# Reading the interface of a pyrin domain minibinder

The target is a pyrin domain-containing protein from the fish Labrus bergylta.

Target sequence: MAAVKELLLEILHSLNNGELRKFKKFLLSAFQKDSKNIPLLLRHSNDRTAILDVMVQTYGRQSVDETREILKKLHRVDLMQMFSETSSEPKADQRRFTENEQD

Starting minibinder, 66 residues: DELERIVRAYPGDPSRAFAVALGRLRRILARYRRRHGPRSEDAVWRIRIAYLARLERLVAAQERAQ

The predicted pose of the binder on its target:
């Protein structure tokens, strides 16, 4: 979990303030879709560390998958290369196109 | 306690209450890490989660009183 939190925090720091607001909106939508309790923090704060804490507390390891889906909506899937595997550019490209429809 | 004072200082403005309280939390955690060193990450996490939970309760209670 610590490594996951560090990677996700790095991603959140790579977003500008407008992208962060959209990230938060999509995260709220995911909470609602999954019937999670929505903390007031998500409604009223743009603090990156606090948002990460709430997301990780709620989704655990699945926070990686939730972040990936949100990054797709932000057109920032480039940040997924920073994320895992480090040699992932060729792999990430292939996996992105291959699994697009099934998952 | 200081968190209660912060929340009470911003009635009807939860965004500001969160911003001020989270800024304070950052300072508290920075001091804690300086005192207890780099192996304090688990304790930092627990302090942060407890603080956020209490902050949530205080803001929610104040909004109901509005």
């Amino acid at each position: 979990m610590a490594a996951v939190k560090e990677l996700l925090l790095e991603i959140l720091h790579s977003l500008n303030n407008g992208e962060l607001r959209k990230f938060k909106k999509f995260l709220l939508s995911a909470f609602q879709k999954d019937s999670k309790n929505i903390p007031l923090l998500l409604r009223h704060s743009n603090d990156r560390t606090a948002i990460l804490d709430v997301m990780v507390q709620t989704y655990g390891r699945q926070s990686v998958d939730e972040t990936r889906e949100i990054l797709k909506k932000l057109h920032r899937v480039d940040l997924m290369q920073m994320f895992s595997e480090t040699s992932s550019e060729p792999k990430a490209d292939q996996r992105r196109f291959t699994e697009n429809e099934q998952d | 306690d200081e968190l209660e004072r912060i929340v009470r200082a911003y009635p009807g403005d939860p965004s500001r209450a969160f911003a001020v309280a989270l800024g304070r939390l950052r300072r508290i955690l920075a001091r804690y890490r300086r005192r207890h060193g780099p192996r304090s990450e688990d304790a930092v996490w627990r302090i942060r989660i407890a603080y956020l939970a209490r902050l949530e309760r205080l803001v929610a209670a104040q909004e109901r009183a509005q």

The target's site is mostly helical, with hydrophobic L40 and L41 alongside H44, D53 and Q57, while P39 and D47 lie in loops. All structures and outcomes here are computed, and none has been tested experimentally.

Changes always refer to binder residues. Each design is made from, and compared with, the working design, meaning the best so far.

## Design 1

Q: In helix 2, S15 grazes target H44; in helix 3, W45 rests against target K5 and D53. What does S15P+W45F do?

A: Computed binding goes down sharply. No reliable placement emerges, leaving no contacts to explain why.

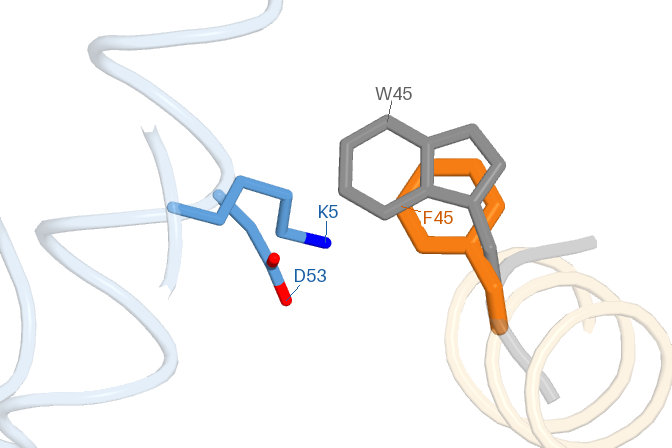
W45F beside target K5 and D53, with the old side chain gray, the new one orange and target residues blue. In every panel, a dashed line is a polar contact in that particular model; the text goes by what most predictions agree on, which may be fewer bonds.

## Design 2

Q: P14 in helix 2 leans on target H44, and A60 in helix 3 skims target L40. How does P14A+A60D fare?

A: It underperforms badly in silico, with its position unresolved. Losing proline's ring, or putting charge near a leucine, could be responsible.

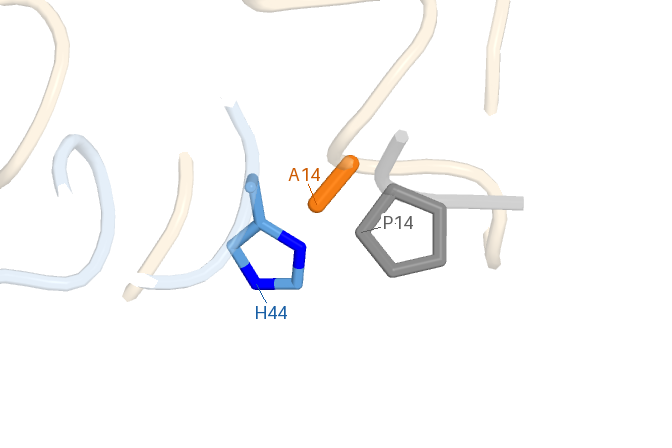
P14A next to target H44.

## Design 3

Q: L22 meets target D47 and A50, R48 forms a salt bridge with target D53, and E56 hydrogen-bonds to the backbone of target L40, which A60 grazes. What follows from L22V+R48K+E56R+A60Q?

A: The set is expected to hurt greatly, and docking becomes uncertain. Lysine keeps arginine's charge but not its broad hydrogen-bonding group, while E56R reverses a charge; either may matter.

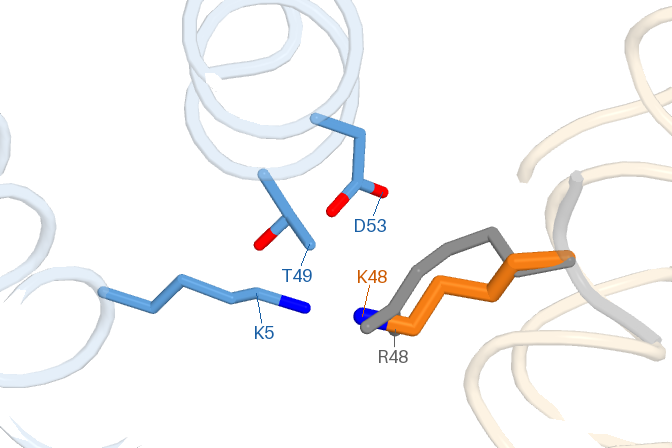
R48K overlaid on the earlier pose, with target K5, T49 and D53.

## Design 4

Q: Along helix 3, R48 pairs with target D53, I49 touches target Q57, and E56 and V59 meet target L40. What about R48N+I49S+E56R+V59F?

A: Computed binding falls steeply, without a dependable pose. Removing the salt bridge is one plausible cause among several.

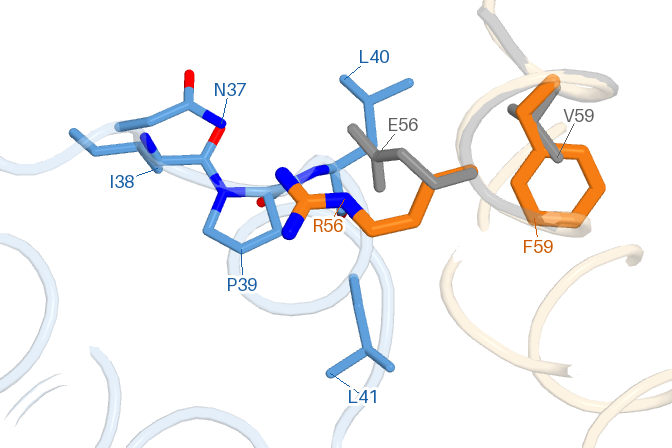
E56R+V59F overlaid on the earlier pose, near target P39, L40 and L41.

## Design 5

Q: Loop residue S40 and helix 3's A53 lack steady contacts, W45 meets target K5 and D53, and E56 bonds to target L40's backbone. How does S40H+W45F+A53Y+E56D compare?

A: It outperforms in silico and becomes the working design. F45 adds target V56 and Q57 to its contacts, Y53 reaches target Q57, and I49 gains target D53. D56 hydrogen-bonds to the backbone of both target L40 and L41, while H40 stays off the interface. The smaller ring and shorter acid may fit more closely, though no change is isolated.

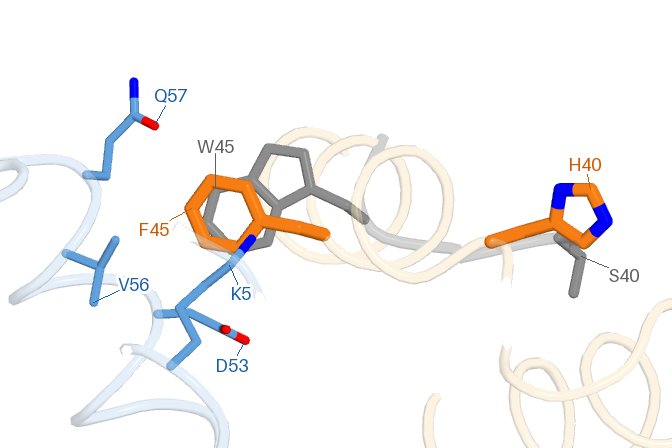
W45F+S40H, with target K5, D53, V56 and Q57.

## Design 6

Q: S15 now hydrogen-bonds to target H44's backbone, R48 pairs with target D53, and A60 brushes target L40. What does S15K+R48T+A60G bring?

A: A large drop in predicted binding, and no settled placement. Threonine cannot form the salt bridge, and glycine may loosen helix 3.

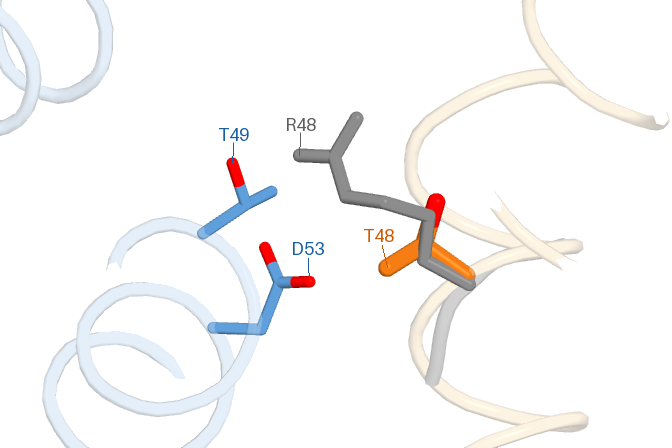
R48T overlaid on the earlier pose, beside target T49 and D53.

## Design 7

Q: F18 in helix 2 covers target L40, L41 and H44. F45 and R48 both meet target D53, and D56 holds the target backbone. What happens with F18I+F45Y+R48Q+D56Q?

A: The design underperforms severely in silico and cannot be placed reliably. Losing an aromatic ring and both charges probably weakens several anchors together.

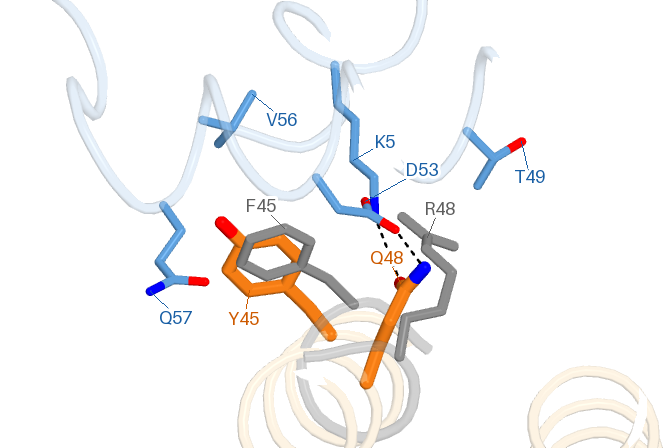
F45Y+R48Q near target K5, T49, D53, V56 and Q57.

## Design 8

Q: F18 lies against target L40, L41 and H44, and F45 against target K5, D53, V56 and Q57. What is the effect of F18M+F45W?

A: Computed binding goes down. M18 keeps the same partners and S15 gains a hydrogen bond to target H44, but W45 retains only target K5. Tryptophan may be too bulky to sit as phenylalanine does, although methionine could share the blame.

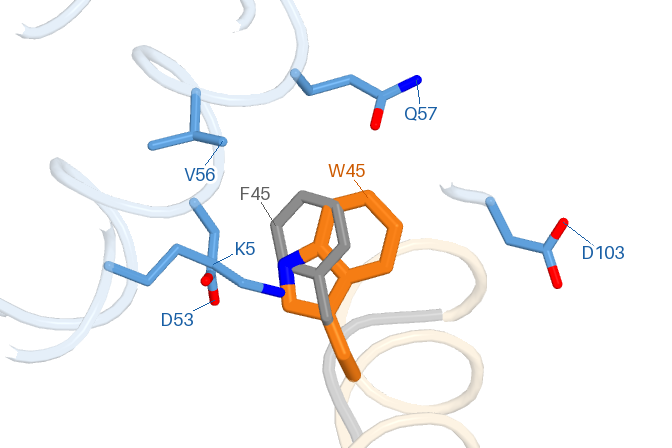
F45W, with target K5, D53, V56 and Q57.

## Design 9

Q: In helix 3, I49 and Y53 touch target Q57, while L52 sits against target L41, A50 and D53. How does I49K+L52V+Y53H do?

A: It is expected to hurt substantially, and no trustworthy complex forms. Valine may leave a gap, and the other changes make the contact face more polar.

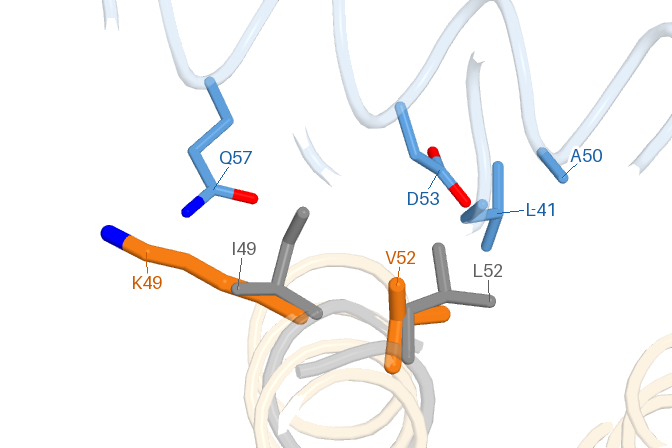
L52V+I49K near target L41, A50, D53 and Q57.

## Design 10

Q: P14 touches target H44, R24 in helix 2 has no lasting contact, and L52 meets target L41, A50 and D53. What comes of P14V+R24H+L52F?

A: Computed binding drops far, with the pose undetermined. Phenylalanine might crowd position 52, or the missing proline might be the cause.

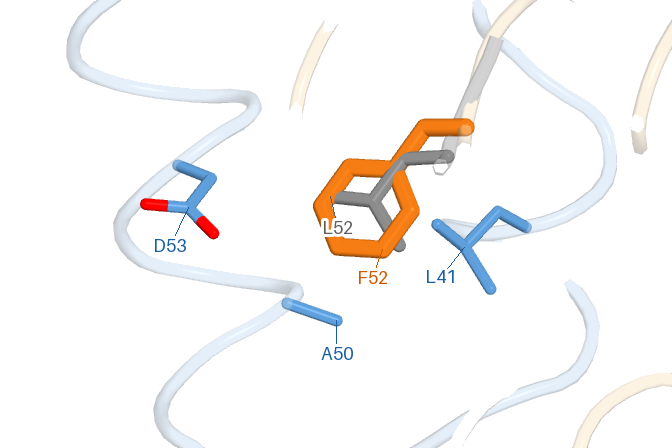
L52F beside target L41, A50 and D53.

## Design 11

Q: H36 in helix 2 makes no steady contact, while L52 nestles against target L41, A50 and D53. Where does H36Y+L52I lead?

A: Computed binding goes up, and this becomes the working design. I52 keeps leucine's partners, Y53 gains target P39, and Y36 stays off the interface. Isoleucine's different branching may subtly reseat the helix, but an indirect effect of Y36 remains possible.

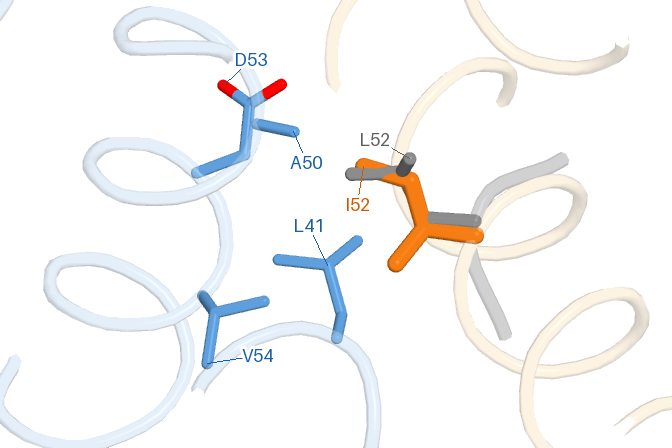
L52I among target L41, A50, D53 and V54.

## Design 12

Q: P14 meets target H44, R48 pairs with target D53, D56 bonds to the target backbone, and nearby R57 has no steady partner. How does P14K+R48N+D56V+R57H compare?

A: It underperforms heavily in silico, lacking a credible pose. Asparagine cannot make the salt bridge, nor valine the side-chain hydrogen bonds, which likely contributes.

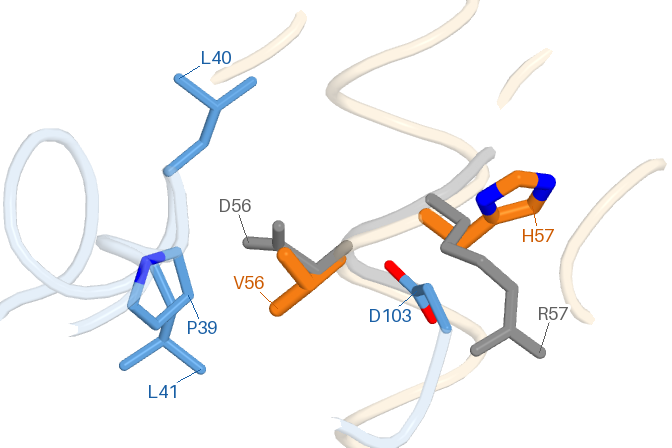
D56V+R57H overlaid on the earlier pose, near target P39, L40 and L41.

## Design 13

Q: R26 in helix 2 forms a salt bridge with target D47. F18 and D56 meet target L40 and L41, and F45 reaches target V56. What does F18M+R26S+F45Y+D56E do?

A: Predicted binding goes down a long way, and placement is uncertain. M18 and E56 have each appeared in docked designs, so the lost salt bridge, the added hydroxyl or the combination may be responsible.

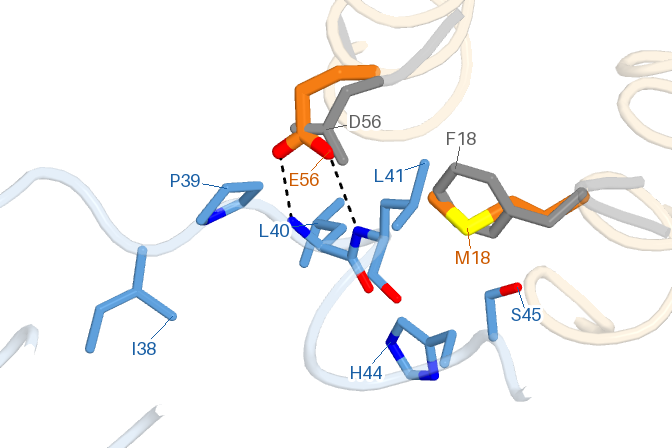
D56E+F18M near target P39, L40, L41 and H44.

## Design 14

Q: G12 in a loop and L29 in helix 2 lack steady contacts, while S15 hydrogen-bonds to target H44's backbone. What results from G12R+S15P+L29V?

A: It strongly outperforms in silico and takes over as the working design. P15 trades the hydrogen bond for packing against target H44; R12 and V29 stay off the interface. Proline may stiffen the start of helix 2, but the contacts alone do not explain so large a gain. S15P and W45F fared badly together in design 1, so their surroundings evidently matter.

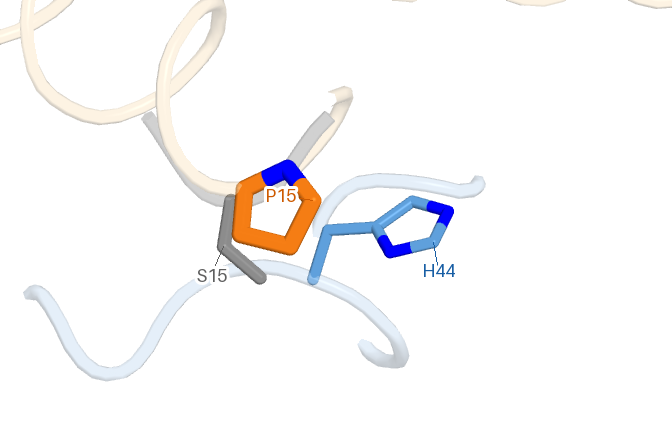
S15P beside target H44.

## Design 15

Q: F18, D56 and V59 all meet target L40, and A60 brushes it. How does F18T+D56I+V59M+A60I fare?

A: Computed binding goes down markedly, and the binder relocates. T18 meets target E6 and L7, I56 meets target L7 and V64, M59 grazes target A3 and L7, and I60 touches target R61. Losing the ring and the backbone hydrogen bonds probably releases the original site.

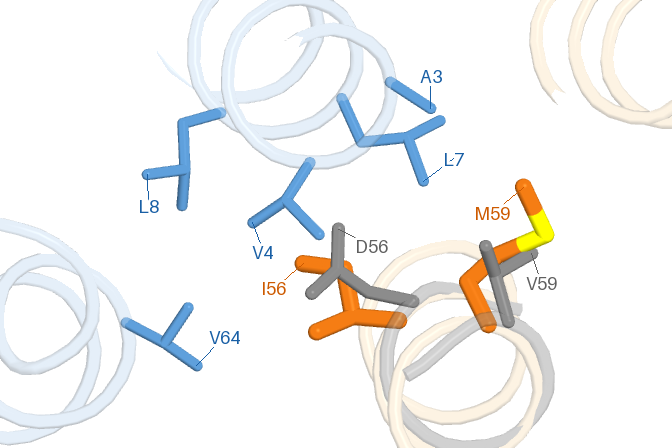
D56I+V59M with the old binder overlaid on the new pose, near target A3, L7 and V64.

## Design 16

Q: L22 contacts target D47 and A50, D56 bonds to the backbone of target L40 and L41, and E63 in helix 3 skims target L40 and H44. What about L22A+D56L+E63K?

A: The combination is expected to hurt considerably, with no clear pose. Leucine resembles aspartate in shape but cannot accept its hydrogen bonds, and alanine offers less packing surface.

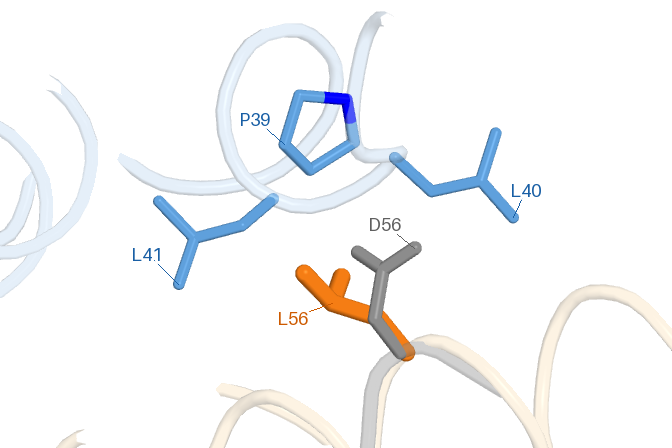
D56L overlaid on the earlier pose, beside target P39, L40 and L41.

## The final design

Design 14 is the best overall, far outperforming the start in silico with a confidently predicted interface. It carries G12R+S15P+L29V+H36Y+S40H+W45F+L52I+A53Y+E56D.

Final sequence: DELERIVRAYPRDPPRAFAVALGRLRRIVARYRRRYGPRHEDAVFRIRIAYIYRLDRLVAAQERAQ

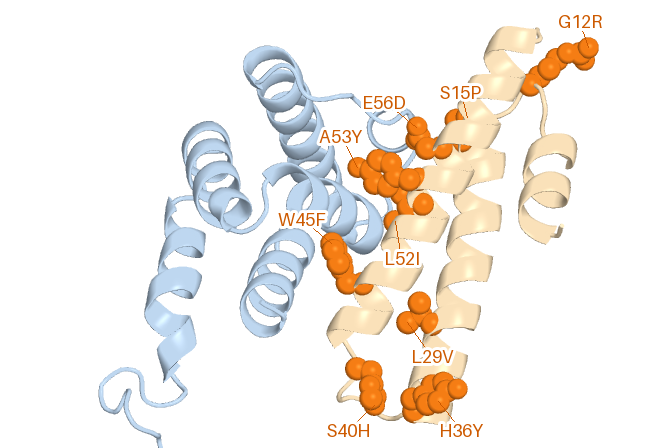
The final complex, target pale blue and binder pale orange, with side chains that differ from the start as orange spheres.

## What this target wants

On binder helix 2, the predictions favor prolines at 14 and 15 against target H44, and phenylalanine at 18 over target L40, L41 and H44. L22 packs beside target A50, and R26 pairs with target D47.

On helix 3, they favor phenylalanine at 45, arginine at 48 for target D53, and a short acid at 56 for the backbone of target L40 and L41. Aliphatic I49, I52 and V59 complete the packing, with Y53 spanning target P39 and Q57.

They disfavor replacing P14, F18 or R48, putting a neutral or positive side chain at 56, enlarging the ring at 45, and using valine or phenylalanine at 52. Because every design combines changes, these preferences remain inferences.